Target, a bacterial polymerase nucleotidyl transferase domain-containing protein: MQRSVEEYKERIQNNDYTLFMKQAIIRKLNDFFALQPIEKAWIFGSYSRGEETRKSDMDILVRFDHNANITLFKYAGMVNTLQELLHKKIDLVEEGQLKDFAGESADTDKILIYERRT

Starting minibinder: SEVERDKRRKTRAFLRMMREMNAQVQRELSEIIEENKNGKLSKEEVAAFQALVIATHRYRVEKRTEHYLRALAQ

The two are predicted to dock like this:
Amino acid sequence: MQRSVEEYKERIQNNDYTLFMKQAIIRKLNDFFALQPIEKAWIFGSYSRGEETRKSDMDILVRFDHNANITLFKYAGMVNTLQELLHKKIDLVEEGQLKDFAGESADTDKILIYERRT
Amino acid sequence: SEVERDKRRKTRAFLRMMREMNAQVQRELSEIIEENKNGKLSKEEVAAFQALVIATHRYRVEKRTEHYLRALAQ
């Protein structure tokens, strides 16, 4: 992996992300994602680059299971739960959705935060 | 020019994604009605589910548009 959970944890220790990604929050996120049809999740965008402001949305990229059928109801529920856990507005983006116009930037910046154990 | 061609390609891709997202919202609004054919949900509950779907769609449209505009500015 280009960027791993270990590298992300290091950045948290050395910058203002520590409040968001403290060990308890990371555990809650992983517990939540483990209940979803999600294989992997990343942070990307301004939060991954350390360029966020107080008003910035946190961009989260997700890879869903091959057979997942994510309705807008399910999407809304995931966003709402993440916003409660993180106390931030969340932009939840499916992997590949931006690729034809913004995908290279997201792929360059993304930092893995969840991977299903198998 | 190459820059203008690249911007047009990105715009076509963005508009295609928007059409797909609009199609999804229309399908899901219709599915709420179809799934309630036995009347298990009240009229108010159907409207609330549809309102949630519409609000969620608008939120996604807003966020995807922000990514698109940022990509054009590069």

All structures here are computed, so every effect on binding is a prediction rather than a measurement.

## Variant 1: Tyr59Leu

The Tyr59Leu variant's predicted affinity is far lower than that of the starting design. Tyr59, on the binder's second helix, hydrogen-bonds to the backbone of the target's Ile90. Leucine has neither hydroxyl nor ring, and either loss could matter, but the variant has no reliable pose to examine. The starting design remains the template, the best design so far, which only a predicted improvement displaces.

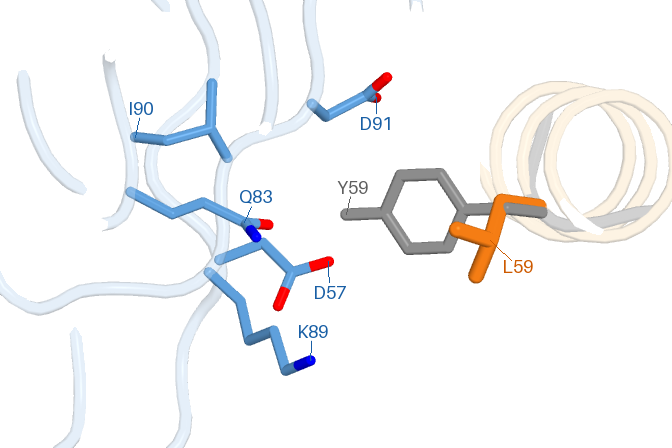
Tyr59Leu overlaid on the template's pose near the target's Lys89, Ile90 and Asp91, with the old side chain gray, the new one orange and target residues blue. Only one of the repeated predictions is pictured each time, with dashes for its possible hydrogen bonds; only those that persist from model to model count as bonds in the text.

## Variant 2: Glu28Phe and Leu52Ile

Once Glu28Phe and Leu52Ile are introduced, the modeled interaction weakens greatly. Glu28, on the first helix, touches the target's Thr71 and Leu72 and hydrogen-bonds to the latter's backbone, which a phenylalanine side chain cannot do. The binder's Leu52 rests on the target's Phe73 and Ala76. No dependable pose emerges, and the two effects cannot be separated.

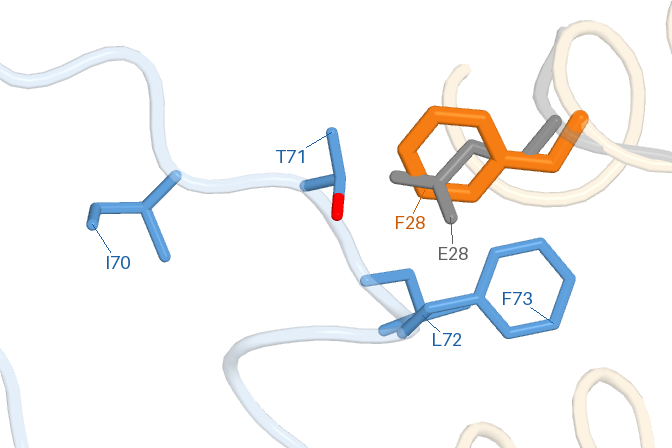
Glu28Phe beside the target's Thr71, Leu72 and Phe73.

## Variant 3: Tyr68Leu

Calculations on Tyr68Leu suggest essentially unchanged binding. Both side chains lie against the target's Phe101, so a nonpolar contact seems sufficient here, with or without a ring. The template keeps its tyrosine.

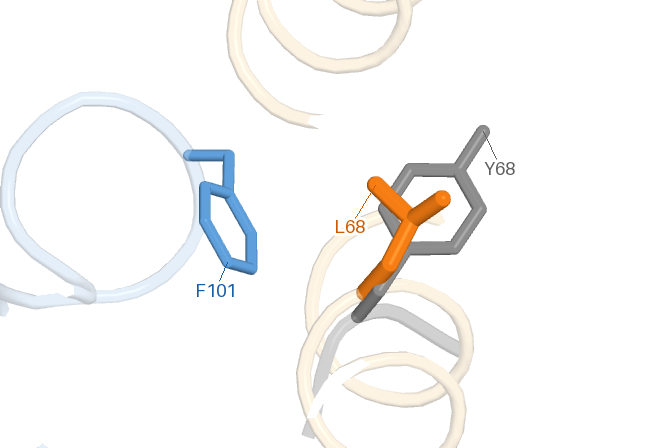
Tyr68Leu next to the target's Phe101.

## Variant 4: Arg64Ile and Ala71Leu

With Arg64Ile and Ala71Leu, predicted affinity is far below the template's. Arg64 forms a salt bridge with the target's Asp91, hydrogen-bonds to Gln97 and the Leu92 backbone, and touches Val93. Isoleucine cannot make those polar bonds, while leucine at 71 may crowd the target's Ala102. Without a trustworthy pose, either explanation remains open.

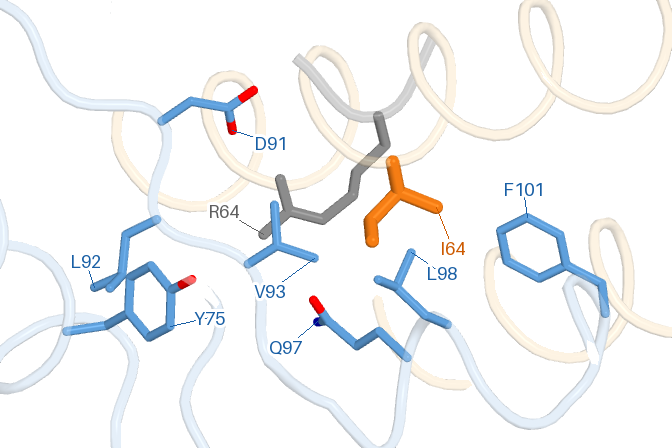
Arg64Ile among the target's Asp91, Leu92, Val93 and Gln97.

## Variant 5: Lys63Phe

Once Lys63Phe is in place, the computed interaction weakens sharply. Lys63 lies against the target's Asp57 and Asp91, forming a salt bridge with Asp57. An uncharged ring is probably a poor partner for this acidic patch, although the model cannot place the variant with confidence.

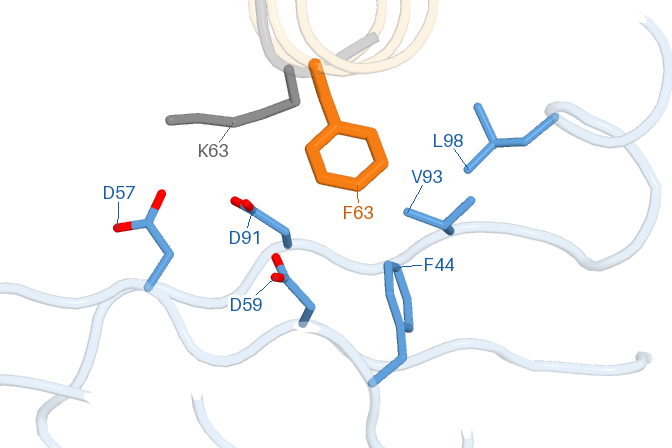
Lys63Phe facing the target's Asp57, Asp59 and Asp91.

## Variant 6: Arg64Ala and Ala71Arg

Modeling Arg64Ala with Ala71Arg suggests much poorer binding. Alanine gives up the reach and polar bonds of Arg64, while a long, charged side chain replaces the small one touching the target's Ala102. Again the pose is uncertain and neither replacement is isolated.

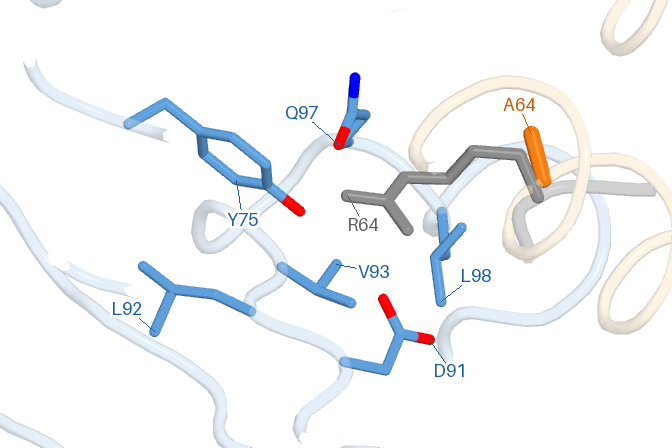
Arg64Ala overlaid on the template's pose near the target's Asp91, Val93 and Gln97.

## Variant 7: Arg64Tyr

The Arg64Tyr variant's predicted affinity is higher than the template's. The salt bridge to the target's Asp91 disappears, but the ring lies against Val93, Gln97, Leu98 and Phe101, and the tyrosine hydrogen-bonds to Glu94, including its backbone. The binder's Tyr59 also gains contacts with the target's Tyr75, Val79 and Leu92 backbone.

Broader nonpolar packing with retained hydrogen bonding apparently outweighs the lost charge pair. This variant becomes the template.

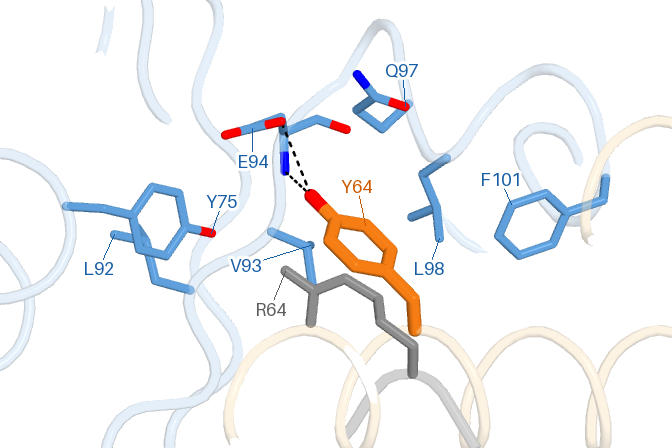
Arg64Tyr among the target's Val93, Glu94, Gln97, Leu98 and Phe101.

## Variant 8: Ile32Phe and Tyr59Phe

Once Ile32Phe and Tyr59Phe are added, the predicted interaction strengthens. Phe32, on the first helix, keeps isoleucine's contact with the target's Phe73, now between two aromatic residues. Lacking a hydroxyl, Phe59 gives up its backbone hydrogen bonds and moves from the target's Tyr75 and Val79 to Asp57, Lys89, Ile90 and Asp91.

Neighbors adjust too: the binder's Leu52 trades the target's Phe73 for Asn80, Thr56 trades Leu72 for Val79, and Arg60 hydrogen-bonds to Gln97. The credit cannot be divided, and both replacements join Tyr64 in the new template.

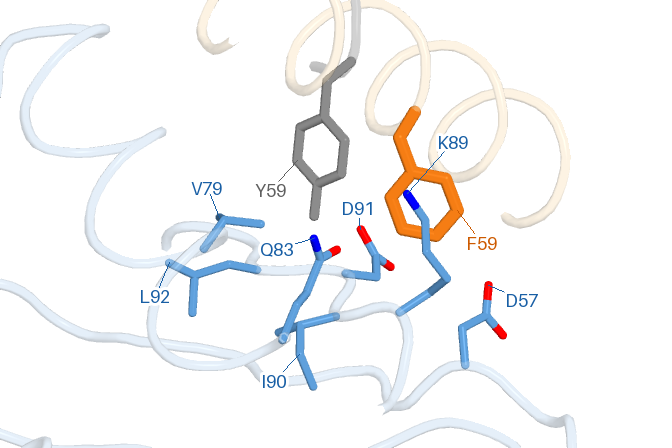
Tyr59Phe near the target's Asp57, Lys89, Ile90 and Asp91.

## Variant 9: Val53Ile

Calculations on Val53Ile suggest far poorer binding. Valine touches the target's Leu72 and Phe73, whereas isoleucine keeps only Leu72, and the binder's Leu52 and Thr56 lose their contacts with the target's Asn80 and Val79. One added carbon seems enough to disturb a close fit.

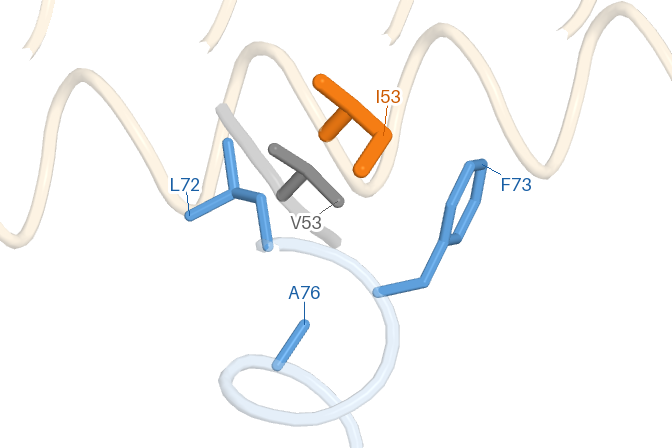
Val53Ile beside the target's Leu72, Phe73 and Ala76.

## Variant 10: Leu52Met

The Leu52Met variant's computed affinity is about the same as the template's. Flexible, nonpolar methionine preserves the contacts with the target's Ala76 and Asn80 and also reaches Gly77. An extra contact need not bring a benefit, and Leu52 stays.

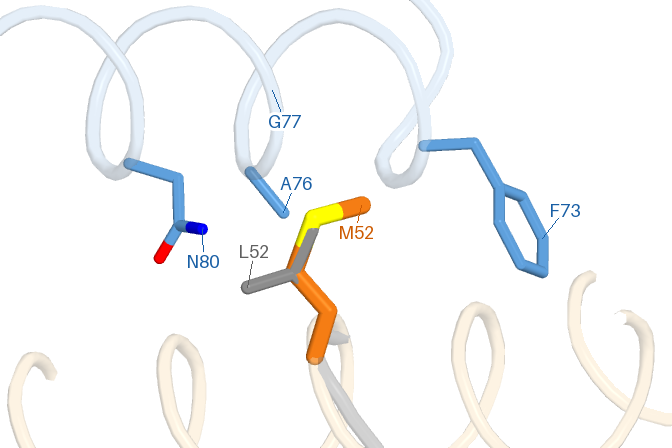
Leu52Met along the target's Ala76, Gly77 and Asn80.

## Variant 11: Arg16Lys and Val53Thr

Once Arg16Lys and Val53Thr are introduced, the modeled interaction weakens greatly. Neither residue at 16 contacts the target consistently in this template. Threonine resembles valine in shape but brings a hydroxyl to a nonpolar site, and both it and the binder's Phe32 lose the target's Phe73. Position 53 is the likelier cause, though it is not changed alone.

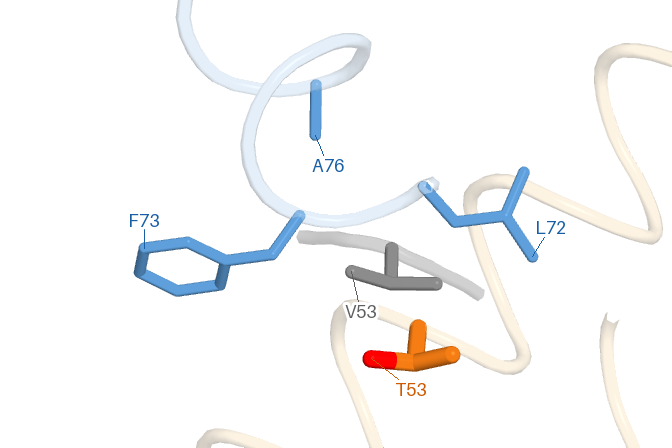
Val53Thr near the target's Leu72 and Phe73.

## Variant 12: Glu28His and Phe59Arg

Modeling Glu28His with Phe59Arg suggests much poorer binding. Histidine preserves glutamate's contacts, including the hydrogen bond to the target's Leu72 backbone. Arg59 gains a salt bridge with the target's Asp57, but loses Ile90 and Asp91 and sits close to the positive Lys89. Lost packing and charge repulsion make it the more plausible cause, without proving it.

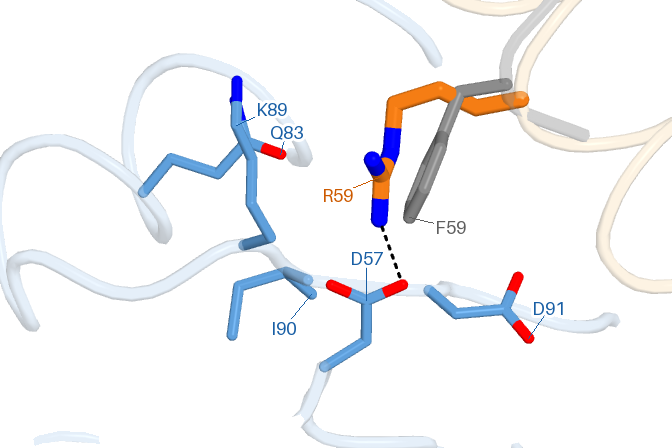
Phe59Arg near the target's Asp57 and Lys89.

## Variant 13: Thr56Met

The Thr56Met variant's predicted affinity is lower than the template's. Both residues touch the target's Tyr75, Ala76 and Val79, so the local contacts do not explain the decline. Elsewhere, the binder's Leu29 gains the target's Phe73, while Ala13 loses Phe101 and Glu28 loses Thr71. The longer side chain may slightly reseat the binder.

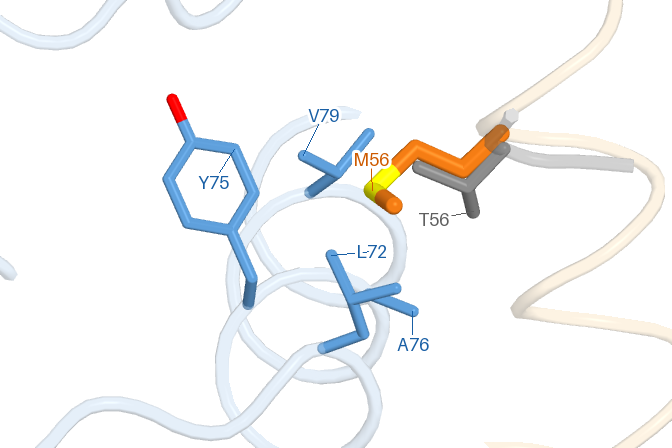
Thr56Met against the target's Tyr75, Ala76 and Val79.

## Variant 14: Lys63Asn

Once Lys63Asn is made, the computed interaction weakens sharply. In this template, Lys63 forms salt bridges with the target's Asp57 and Asp59. Shorter, neutral asparagine hydrogen-bonds to Asp91 instead, and the binder's Phe32 and Val53 lose the target's Phe73. Taken with Lys63Phe, this suggests that the site needs a long, positively charged side chain.

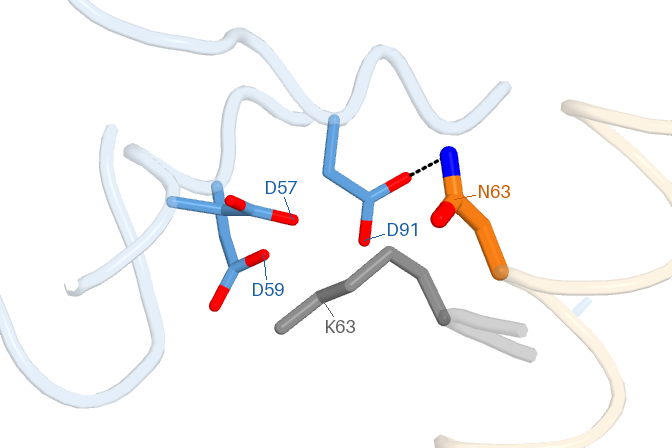
Lys63Asn facing the target's Asp57, Asp59 and Asp91.

## Variant 15: His67Ala

Calculations on His67Ala suggest poorer binding. Histidine rests against the target's Phe44 and Leu98 and hydrogen-bonds to Asp91, whereas alanine only grazes Ala102. A polar ring probably suits this spot because it can serve both nonpolar and acidic neighbors.

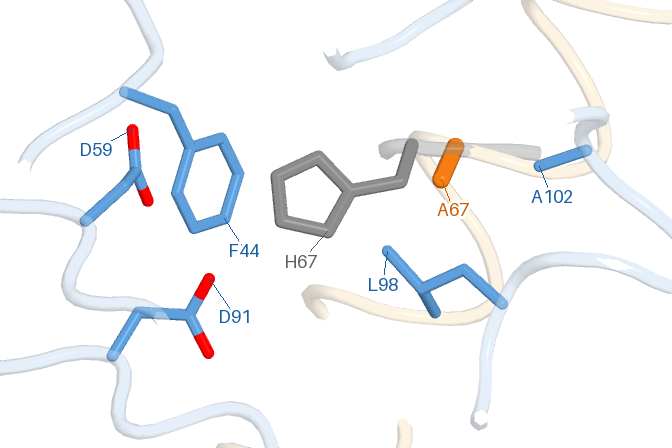
His67Ala near the target's Phe44, Asp91, Leu98 and Ala102.

## Variant 16: Leu52Gln and Phe59Tyr

With Leu52Gln and Phe59Tyr, predicted affinity is far below the template's. Polar Gln52 keeps the target's Ala76 but trades Asn80 for Phe73, which the binder's Phe32 and Val53 no longer touch. Tyr59 returns to the target's Val79 and hydrogen-bonds again to the Ile90 and Leu92 backbone. Those recovered bonds do not rescue the variant, though either replacement could cause the loss.

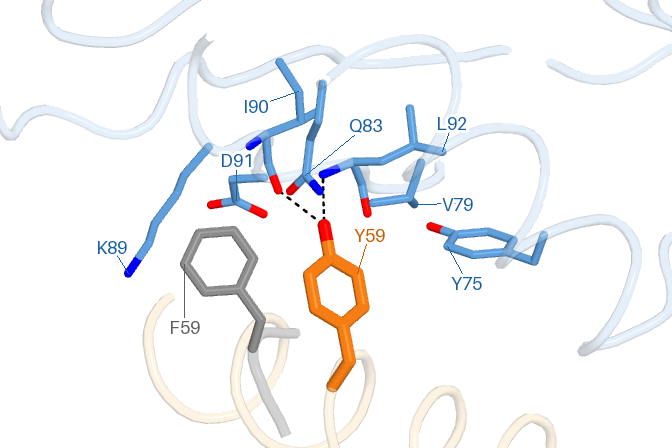
Phe59Tyr near the target's Val79, Ile90 and Leu92.

## Variant 17: Val25Ala

Once Val25Ala is introduced, the modeled interaction weakens greatly. Valine, on the first helix, sits against the target's Leu72, which alanine scarcely reaches. The binder's Phe32 and Val53 also lose the target's Phe73, so Val25 seems to support the packing of both helices.

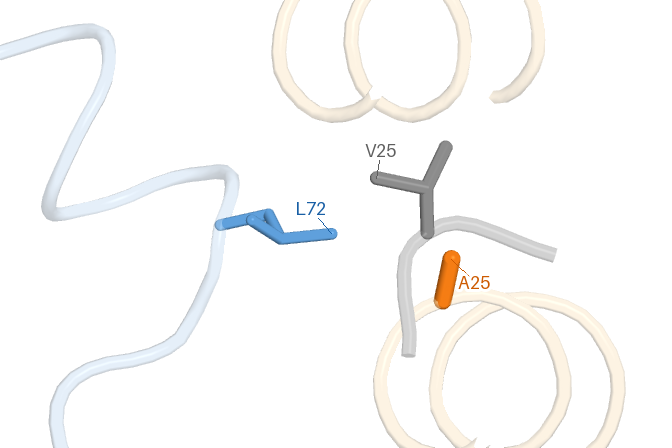
Val25Ala beside the target's Leu72.

## Variant 18: Lys10Ala and Thr56Ser

Modeling Lys10Ala with Thr56Ser suggests much poorer binding. Ala10 retains lysine's contact with the target's Phe101. Ser56 keeps only the target's Ala76, losing Tyr75 and Val79, and the binder's pose shifts. Threonine's methyl group may fill an important space, although the paired change leaves this uncertain.

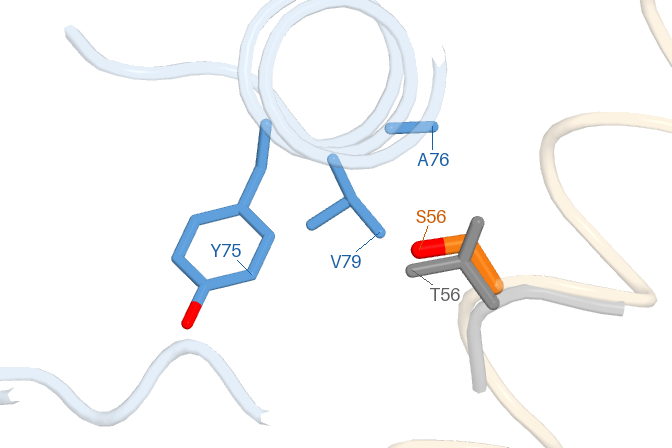
Thr56Ser near the target's Tyr75, Ala76 and Val79.

## Variant 19: Glu28Asp and Arg70Leu

With Glu28Asp and Arg70Leu, predicted affinity is far lower than the template's. Aspartate, one carbon shorter, still touches the target's Leu72 but loses Thr71 and the backbone hydrogen bond. Leu70 removes a positive charge near the target's Arg49 and makes no lasting contact. Relieving repulsion should help, so the shortened residue 28 is the likelier explanation, though it is not isolated.

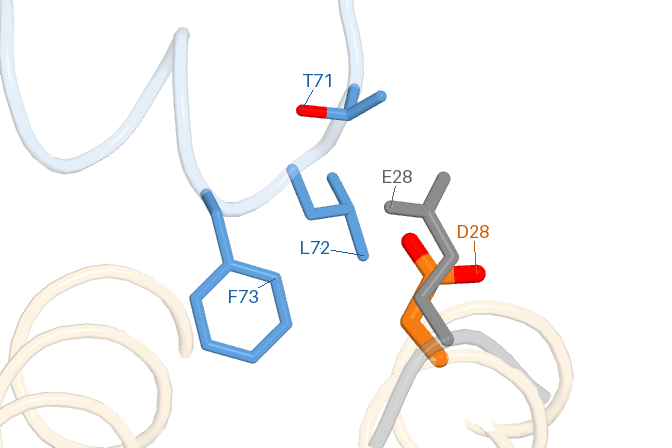
Glu28Asp beside the target's Thr71 and Leu72.

## What the predictions favor

The best design is variant 8, which carries Ile32Phe, Tyr59Phe and Arg64Tyr and is predicted to bind far better than the starting design, with a confidently modeled interface.

Its sequence: SEVERDKRRKTRAFLRMMREMNAQVQRELSEFIEENKNGKLSKEEVAAFQALVIATHRFRVEKYTEHYLRALAQ

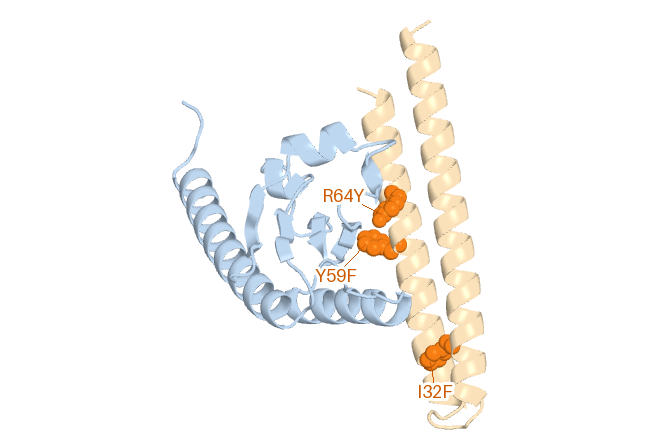
The final complex, with the target pale blue, the binder pale orange and side chains that differ from the start as orange spheres.

Around the target's Leu72 and Phe73, the predictions favor closely fitted nonpolar side chains: valine at binder positions 25 and 53, with phenylalanine at 32. Position 28 appears to need enough reach to hydrogen-bond to the target's Leu72 backbone. Threonine suits binder position 56, while 52 accepts leucine or methionine.

Along the target's strands and neighboring loops, the predictions favor tyrosine at binder position 64 for packing and hydrogen bonding, lysine at 63 for the target's aspartates, and histidine at 67. An aromatic ring suits 59, with phenylalanine supported only together with Phe32. Position 68 accepts tyrosine or leucine against the target's Phe101.

The changes to avoid are shrinking binder positions 25 or 67, enlarging 53 or 56, neutralizing 63 and putting leucine at 59. Paired replacements also argue, less firmly, against polar residues at 52 or 53, shorter ones at 28 or 56, and arginine at 59.